The nanobody covers a mostly helical surface of acyl carrier protein from Pseudomonadota, where exposed leucines and a methionine form a hydrophobic patch edged by acidic residues and a polar loop. Structures and binding outcomes alike are computed by a model, not measured.

Target sequence: MKAEQSEVVKIIHDANTQIDFDKLSPEIYLRDIGADSLDMMTILLGLQDKYGIEIPDEAVEKLNSVAAICDFINNT

Starting nanobody: QVQLQESGGGLVQAGGSLRLSCAASGSISSDAFMGWYRQAPGKQREFVAISNGRRSLYAGSVKGRFTISRDNAKNTVYLQMNSLEPEDTAVYYCNVIQNGRKYWGQGTQVTVSA

Predicted structure:
Amino acid sequence: MKAEQSEVVKIIHDANTQIDFDKLSPEIYLRDIGADSLDMMTILLGLQDKYGIEIPDEAVEKLNSVAAICDFINNT
Amino acid sequence: QVQLQESGGGLVQAGGSLRLSCAASGSISSDAFMGWYRQAPGKQREFVAISNGRRSLYAGSVKGRFTISRDNAKNTVYLQMNSLEPEDTAVYYCNVIQNGRKYWGQGTQVTVSA
Repeated sequence: MKAEQSEVVKIIHDANTQIDFDKLSPEIYLRDIGADSLDMMTILLGLQDKYGIEIPDEAVEKLNSVAAICDFINNT
Repeated sequence: QVQLQESGGGLVQAGGSLRLSCAASGSISSDAFMGWYRQAPGKQREFVAISNGRRSLYAGSVKGRFTISRDNAKNTVYLQMNSLEPEDTAVYYCNVIQNGRKYWGQGTQVTVSA
């Protein structure tokens, strides 16, 4: 399964997050543009739903940007 | 616009089980996120579980012991808590996220005695 950055951006949008989408870029840390812990959980749930995967606890801390999320999904 | 009421908390011995309920009033969309957080005395509120109706995500400390489920017909989310430990003692809060808004319940106390 291969994740595209545009797909991940849509998941983040659909997760009802509070982030500043005007500042969103592939490398920016989501928490730096307004994501709180609840937002990270809704994003994580959306990723698992879209790609049919289970994300292990130790990987959650690494899913901090659109690019990092794409890298994780594409290497799993 | 959305009001949440938790129930089912109480005192239970270690190893026991409780089922928490959270009834939502008002309109809940089918794609809403519904979940549970908890706050122990002197600690920050921490994630327990969340569901979008198709999939669920759990905190590592509760995986295999807790199960979130949802009854869309009743606008209710449940938390089945098994194999309870004293460290699970906390106020448990229900939440709903929809339409860019986050709603929280008032909490229900769970106390697990040794």

Numbering is sequential along each chain, with no antibody scheme, and all substitutions are in the binder. At the start, binder Phe33 in CDR1, Ile50 and Leu57 in CDR2, Ile97 in CDR3 and framework Tyr37 and Phe47 cover the patch formed by target Leu38, Met41, Thr42, Leu44 and Leu45. Around it, binder Arg54 pairs with target Asp49, binder Lys63 with target Asp57, and binder Lys102 with target Asp36 and Asp39.

Combining p.Leu57Met and p.Gly100Leu greatly weakens predicted binding. Leu57 originally rests on target Met41 and Leu44, while the backbone of Gly100, in CDR3, hydrogen-bonds to target Asn16. The variant cannot be placed reliably, so its contacts are unknown. Flexible methionine may fit the patch less well than leucine, but either substitution could be responsible.

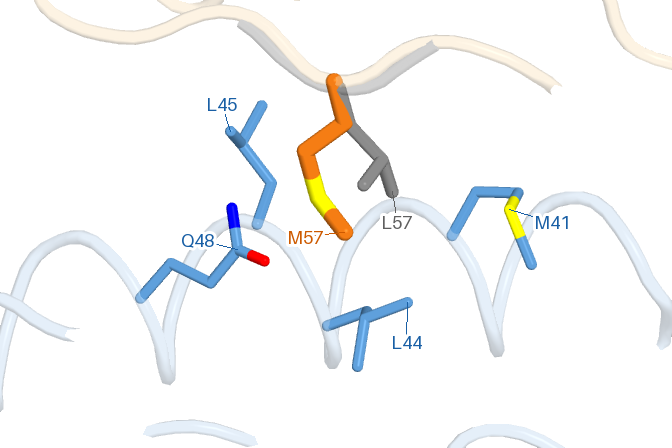
The p.Leu57Met substitution is overlaid on the earlier pose, with the old side chain gray, the new one orange, and target Met41, Leu44, Leu45 and Gln48 blue. Dashes in these pictures mark polar contacts in a single prediction; the text goes by what most predictions agree on, which may be fewer bonds.

Against the starting design, p.Phe33Leu with p.Asn52Val is computed to be far worse. Phe33 lies against target Ala15, Thr42 and Leu45, and Asn52 in CDR2 touches target Leu45 and hydrogen-bonds to target Asp49. No convincing complex emerges after the change. Valine's side chain cannot make that hydrogen bond, which is one plausible cost.

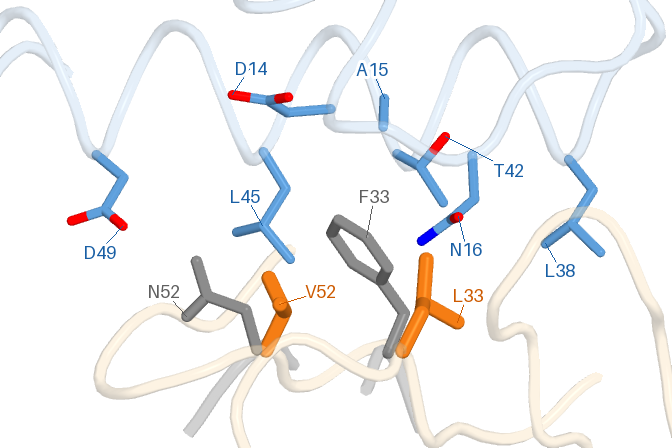
An overlay on the earlier pose shows p.Phe33Leu and p.Asn52Val near target Ala15, Thr42, Leu45 and Asp49.

The binder bearing p.Phe33Leu and p.Arg55Gly is predicted to engage the target about as tightly as the starting design, which is kept. Leu33 still meets target Thr42 and Leu45 but misses Ala15. Glycine gives up the hydrogen bond from Arg55 to the target Gln48 backbone and its packing there, while binder Tyr37 gains hydrogen bonds to target Ser37 and Leu38, perhaps in compensation. Since Leu33 is tolerated here, Val52 becomes the likelier cause of the previous loss.

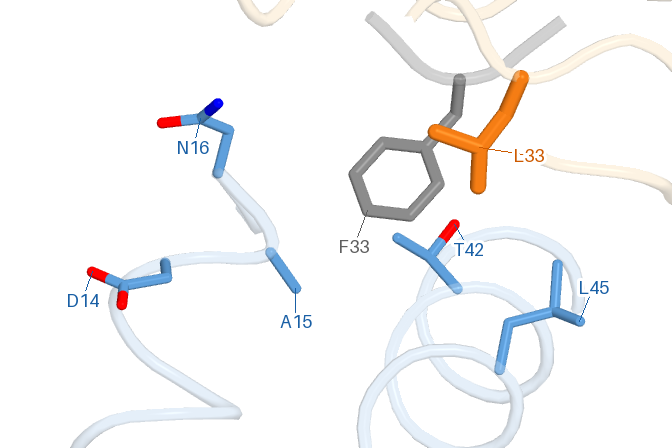
Here p.Phe33Leu appears beside target Ala15, Thr42 and Leu45.

If p.Ser51Tyr with p.Leu57Pro is tested, it is expected to come out far behind the starting design. Ser51 only grazes target Leu45, whereas Leu57 covers target Met41 and Leu44. The new pose is uncertain, but proline could distort the CDR2 backbone, and tyrosine may crowd its surroundings.

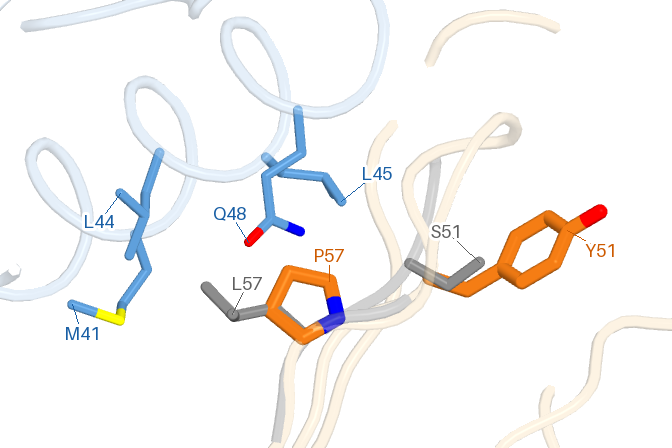
Laid onto the earlier pose, p.Leu57Pro and p.Ser51Tyr are shown with target Met41, Leu44 and Leu45.

For p.Ile50Leu with p.Arg101Gln, the predicted verdict is a gain, making this the best design so far. Ile50 touches only target Leu45, while Leu50 also reaches Met41 and Thr42. Moving the branch one carbon outward seems to spread the side chain across the patch. Position 101 makes no lasting contact before or after, although its neighbor Lys102 gains a hydrogen bond to target Gln18. Neither substitution is isolated, and both are carried forward.

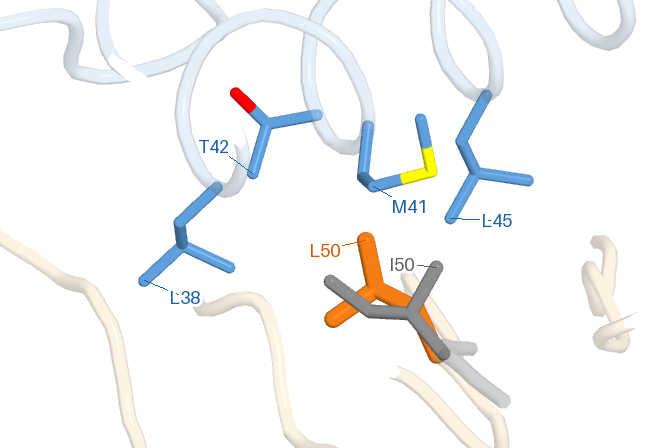
Target Leu38, Met41, Thr42 and Leu45 are drawn around p.Ile50Leu.

Together, p.Leu50Ile and p.Leu57Lys sharply weaken predicted binding. The two leucines cover target Met41, Thr42, Leu44 and Leu45, and without them the model finds no dependable pose. Isoleucine at 50 already supports a complex in the starting design, so suspicion falls on placing lysine's charge against hydrophobic side chains.

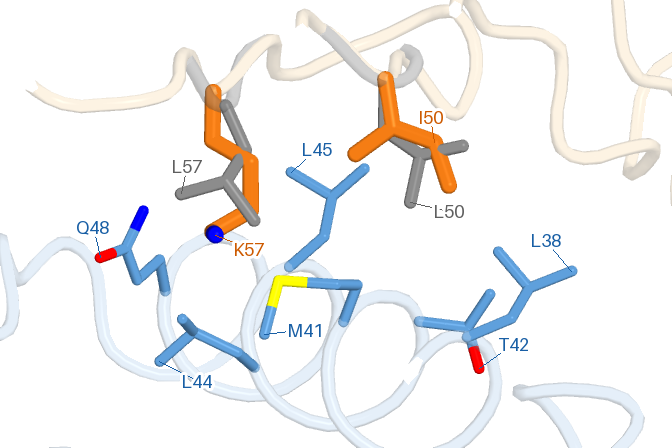
Superimposed on the earlier pose, p.Leu57Lys and p.Leu50Ile appear with target Met41, Thr42, Leu44 and Leu45.

Compared with the best design so far, p.Arg55Leu with p.Ser56Ile is computed to be roughly equivalent and is not adopted. Leu55 loses arginine's hydrogen bond to the target Gln48 backbone but lies against target Leu45, Gln48 and Asp49. Position 56 only brushes target Leu45 either way. Some contacts lapse elsewhere, including binder Leu50 on target Met41. The positive charge at 55 again looks dispensable.

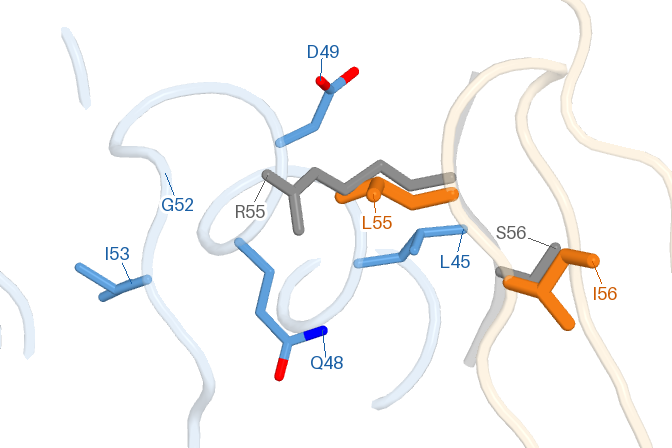
This view shows p.Arg55Leu and p.Ser56Ile with target Leu45, Gln48 and Asp49.

The binder bearing p.Phe33Trp and p.Leu50Val is predicted to hold the target far less tightly than the best design so far. Phe33 and Leu50 share target Thr42 and Leu45, and their replacements yield no trustworthy complex. Enlarging one while shortening the other may spoil their joint fit.

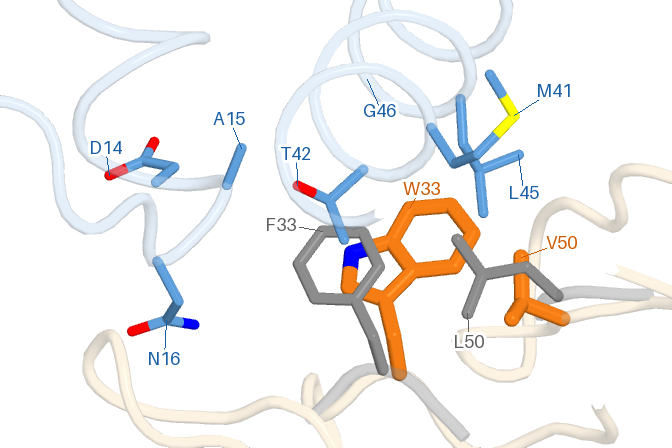
On the earlier pose, p.Phe33Trp and p.Leu50Val are overlaid near target Ala15, Met41, Thr42 and Leu45.

If p.Ser51Asp with p.Leu57Ile is tested, it is expected to finish about level with the best design so far, so neither is kept. Asp51, like serine, scarcely meets target Leu45. Ile57 retains target Leu44 and trades Met41 for Leu45, suggesting that a branched hydrophobic side chain of the same size can stand in for leucine.

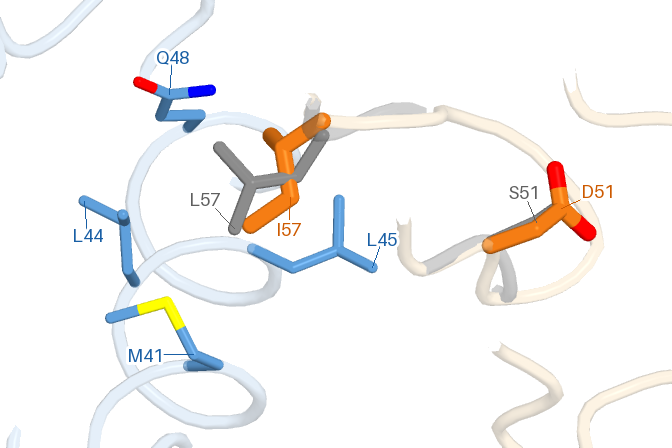
Target Met41, Leu44 and Leu45 accompany p.Leu57Ile and p.Ser51Asp.

For p.Leu50Arg with p.Lys102Asn, the computed verdict is a large loss. Leu50 sits amid the hydrophobic patch, and Lys102 forms salt bridges with target Asp36 and Asp39. There is no reliable new pose to inspect, but burying a charge and removing a well-paired one could each be costly.

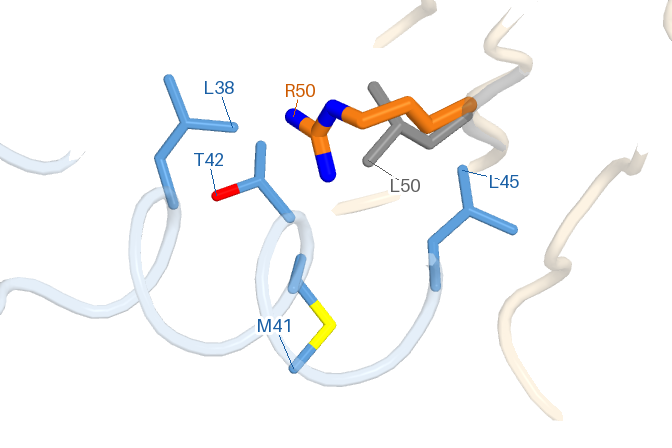
An overlay on the earlier pose places p.Leu50Arg by target Leu38, Met41, Thr42 and Leu45.

Pairing p.Asn52Ile with p.Ser56Glu greatly weakens modelled binding. Asn52 hydrogen-bonds to target Asp49, Ser56 hardly contacts the target, and the variant's placement is unresolved. As with valine, the missing polar group at 52 may matter, and glutamate could also be unwelcome near an acidic surface.

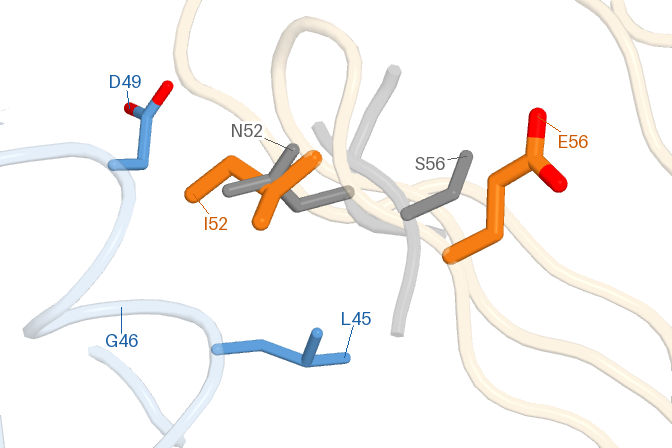
Here p.Asn52Ile and p.Ser56Glu are drawn with target Leu45, Gly46 and Asp49.

Relative to the best design so far, p.Phe33Glu with p.Gly100Ser is predicted to be far worse. Glu33 hydrogen-bonds to target Thr42 and still touches Leu45 but loses Ala15, while Ser100 hydrogen-bonds to target Asn16. Binder Leu50 also loses target Thr42. The new polar contacts probably cannot repay the cost of stripping water from a carboxylate where an aromatic ring used to sit.

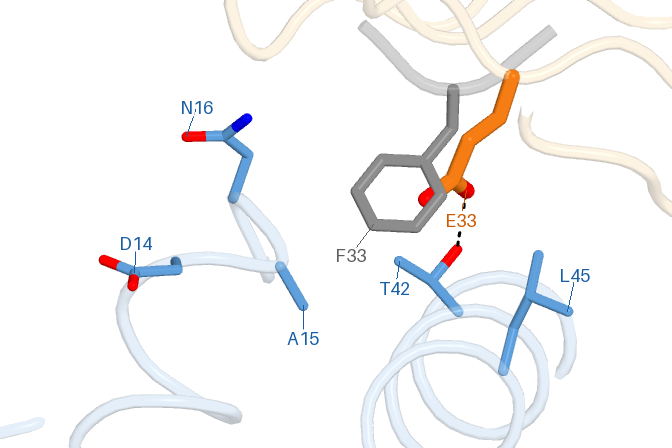
The close-up shows p.Phe33Glu with target Ala15, Asn16, Thr42 and Leu45.

With p.Asn52Tyr and p.Leu57Val, the binder is expected to engage much less tightly than the best design so far. The substitutions affect both the hydrogen bond to target Asp49 and the packing on target Met41 and Leu44, and no credible pose results. Tyrosine may be too bulky to replace asparagine, or valine too short to replace leucine.

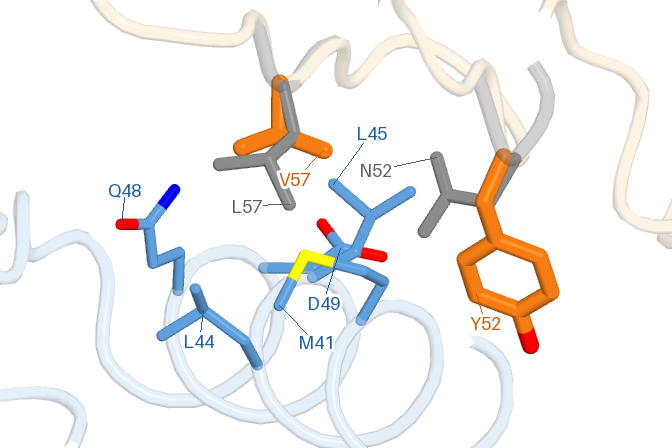
Set onto the earlier pose, p.Leu57Val and p.Asn52Tyr appear near target Met41, Leu44, Leu45 and Asp49.

If p.Ile97Val with p.Asn99Glu is tested, it is predicted to come out ahead of the best design so far, and both are carried forward. Val97 keeps isoleucine's contacts with target Asn16 and Leu38, and Glu99 keeps the backbone hydrogen bond to target Asn16, so the local contacts do not explain the gain. Elsewhere, binder Tyr37 gains hydrogen bonds to target Ser37 and the Leu38 backbone, and binder Asn95 meets target Leu38, although Lys102 loses its hydrogen bond to target Gln18. The binder may be settling slightly differently.

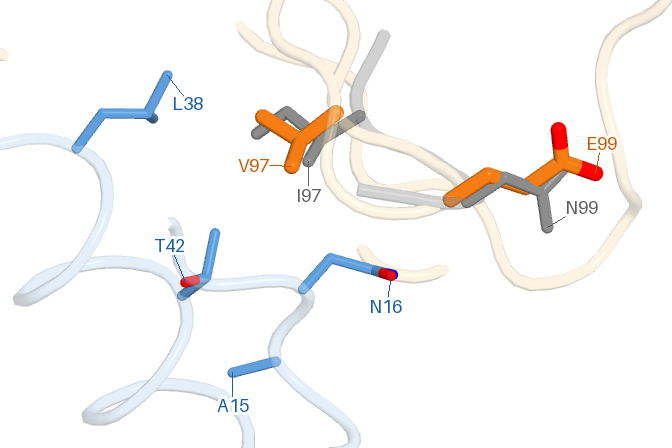
Target Ala15, Asn16, Leu38 and Thr42 are shown with p.Ile97Val and p.Asn99Glu.

For p.Arg55Leu with p.Gly100Trp, the modelled verdict is a gain, and both join the best design so far. Leu55 keeps contact with target Asp49 but leaves Gln48. Trp100 preserves glycine's backbone hydrogen bonds to target Asn16 and Gln18, adds packing against target His13 and Asn16, and hydrogen-bonds to the His13 backbone. The indole, offering both a broad face and a donor, is the likelier contributor, though it is not tried alone.

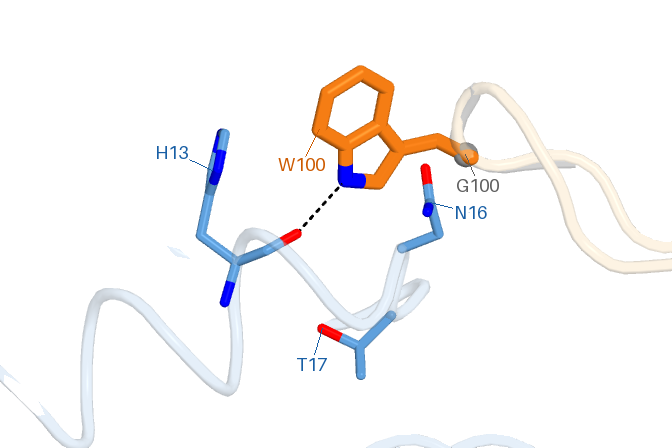
Here p.Gly100Trp is seen beside target His13, Asn16 and Thr17.

Introducing p.Ser56Trp and p.Glu99Thr severely weakens predicted binding. Trp56, despite its size, only skims target Leu45, as serine does. Thr99 loses the backbone hydrogen bond to target Asn16, and neighboring Trp100 loses its packing on that residue and its hydrogen bonds to target His13 and Gln18. Threonine branches close to the backbone and may shift CDR3, though Trp56 could contribute too.

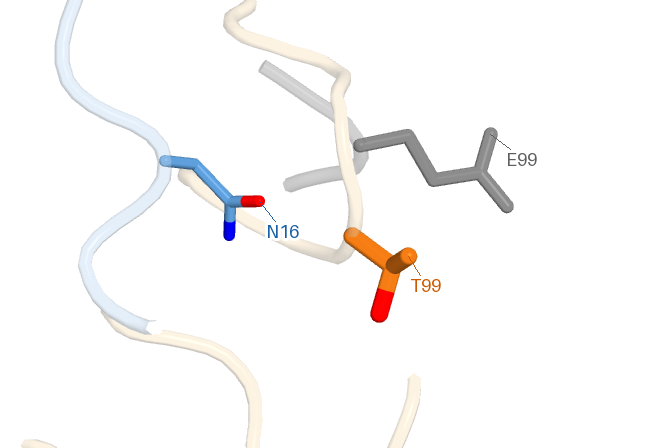
The p.Glu99Thr substitution is drawn with target Asn16.

Against the best design so far, p.Phe33Lys with p.Arg54Ile is computed to be worse. Lys33 keeps target Thr42 but leaves Ala15 and Leu45, and Ile54 forfeits the salt bridge to target Asp49. Binder Trp100 picks up target Thr17 and Phe21, while CDR3 hydrogen bonds to target His13 and Asn16 disappear. Lost hydrophobic cover and lost charge pairing are both plausible causes.

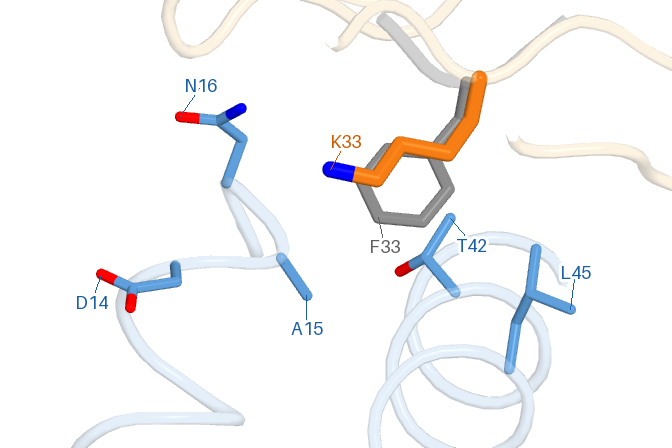
Target Ala15, Asn16, Thr42 and Leu45 frame p.Phe33Lys.

The best design overall carries p.Ile50Leu, p.Arg55Leu, p.Ile97Val, p.Asn99Glu, p.Gly100Trp and p.Arg101Gln. It is predicted to bind far better than the start, with a confidently modelled interface.

Final sequence: QVQLQESGGGLVQAGGSLRLSCAASGSISSDAFMGWYRQAPGKQREFVALSNGRLSLYAGSVKGRFTISRDNAKNTVYLQMNSLEPEDTAVYYCNVVQEWQKYWGQGTQVTVSA

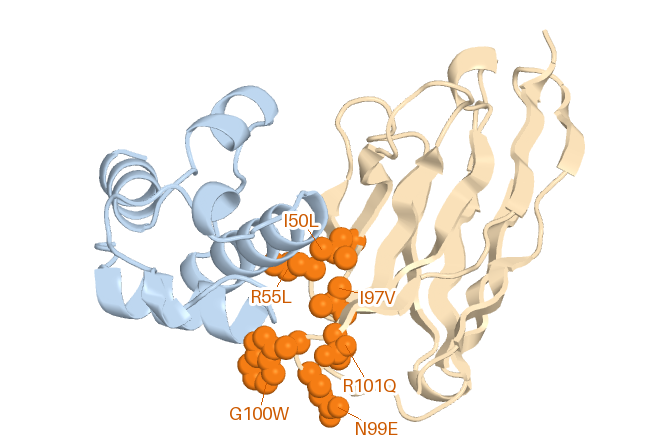
The whole final complex shows the target in pale blue and the binder in pale orange, with side chains that differ from the start as orange spheres.

The predictions favor a hydrophobic center of closely matched size: binder Phe33, Phe47, Leu50 and Leu57 over target Met41, Thr42, Leu44 and Leu45, with binder Tyr37 and Val97 at target Leu38. Leucine at 33 and isoleucine at 57 appear tolerable. At the acidic rim, they favor binder Asn52 and Arg54 facing target Asp49, and binder Lys102 facing target Asp36 and Asp39. In CDR3, they favor a backbone at 99 and 100 that hydrogen-bonds to target Asn16, with Trp100 reaching target His13. Binder position 55 seems permissive.

Because the substitutions come in pairs, the warnings are inferences. The predictions disfavor charges at binder positions 33, 50 and 57, methionine, proline or valine at 57, hydrophobic or bulky replacements for Asn52, and changes that loosen CDR3's hydrogen bonds to the target's polar loop.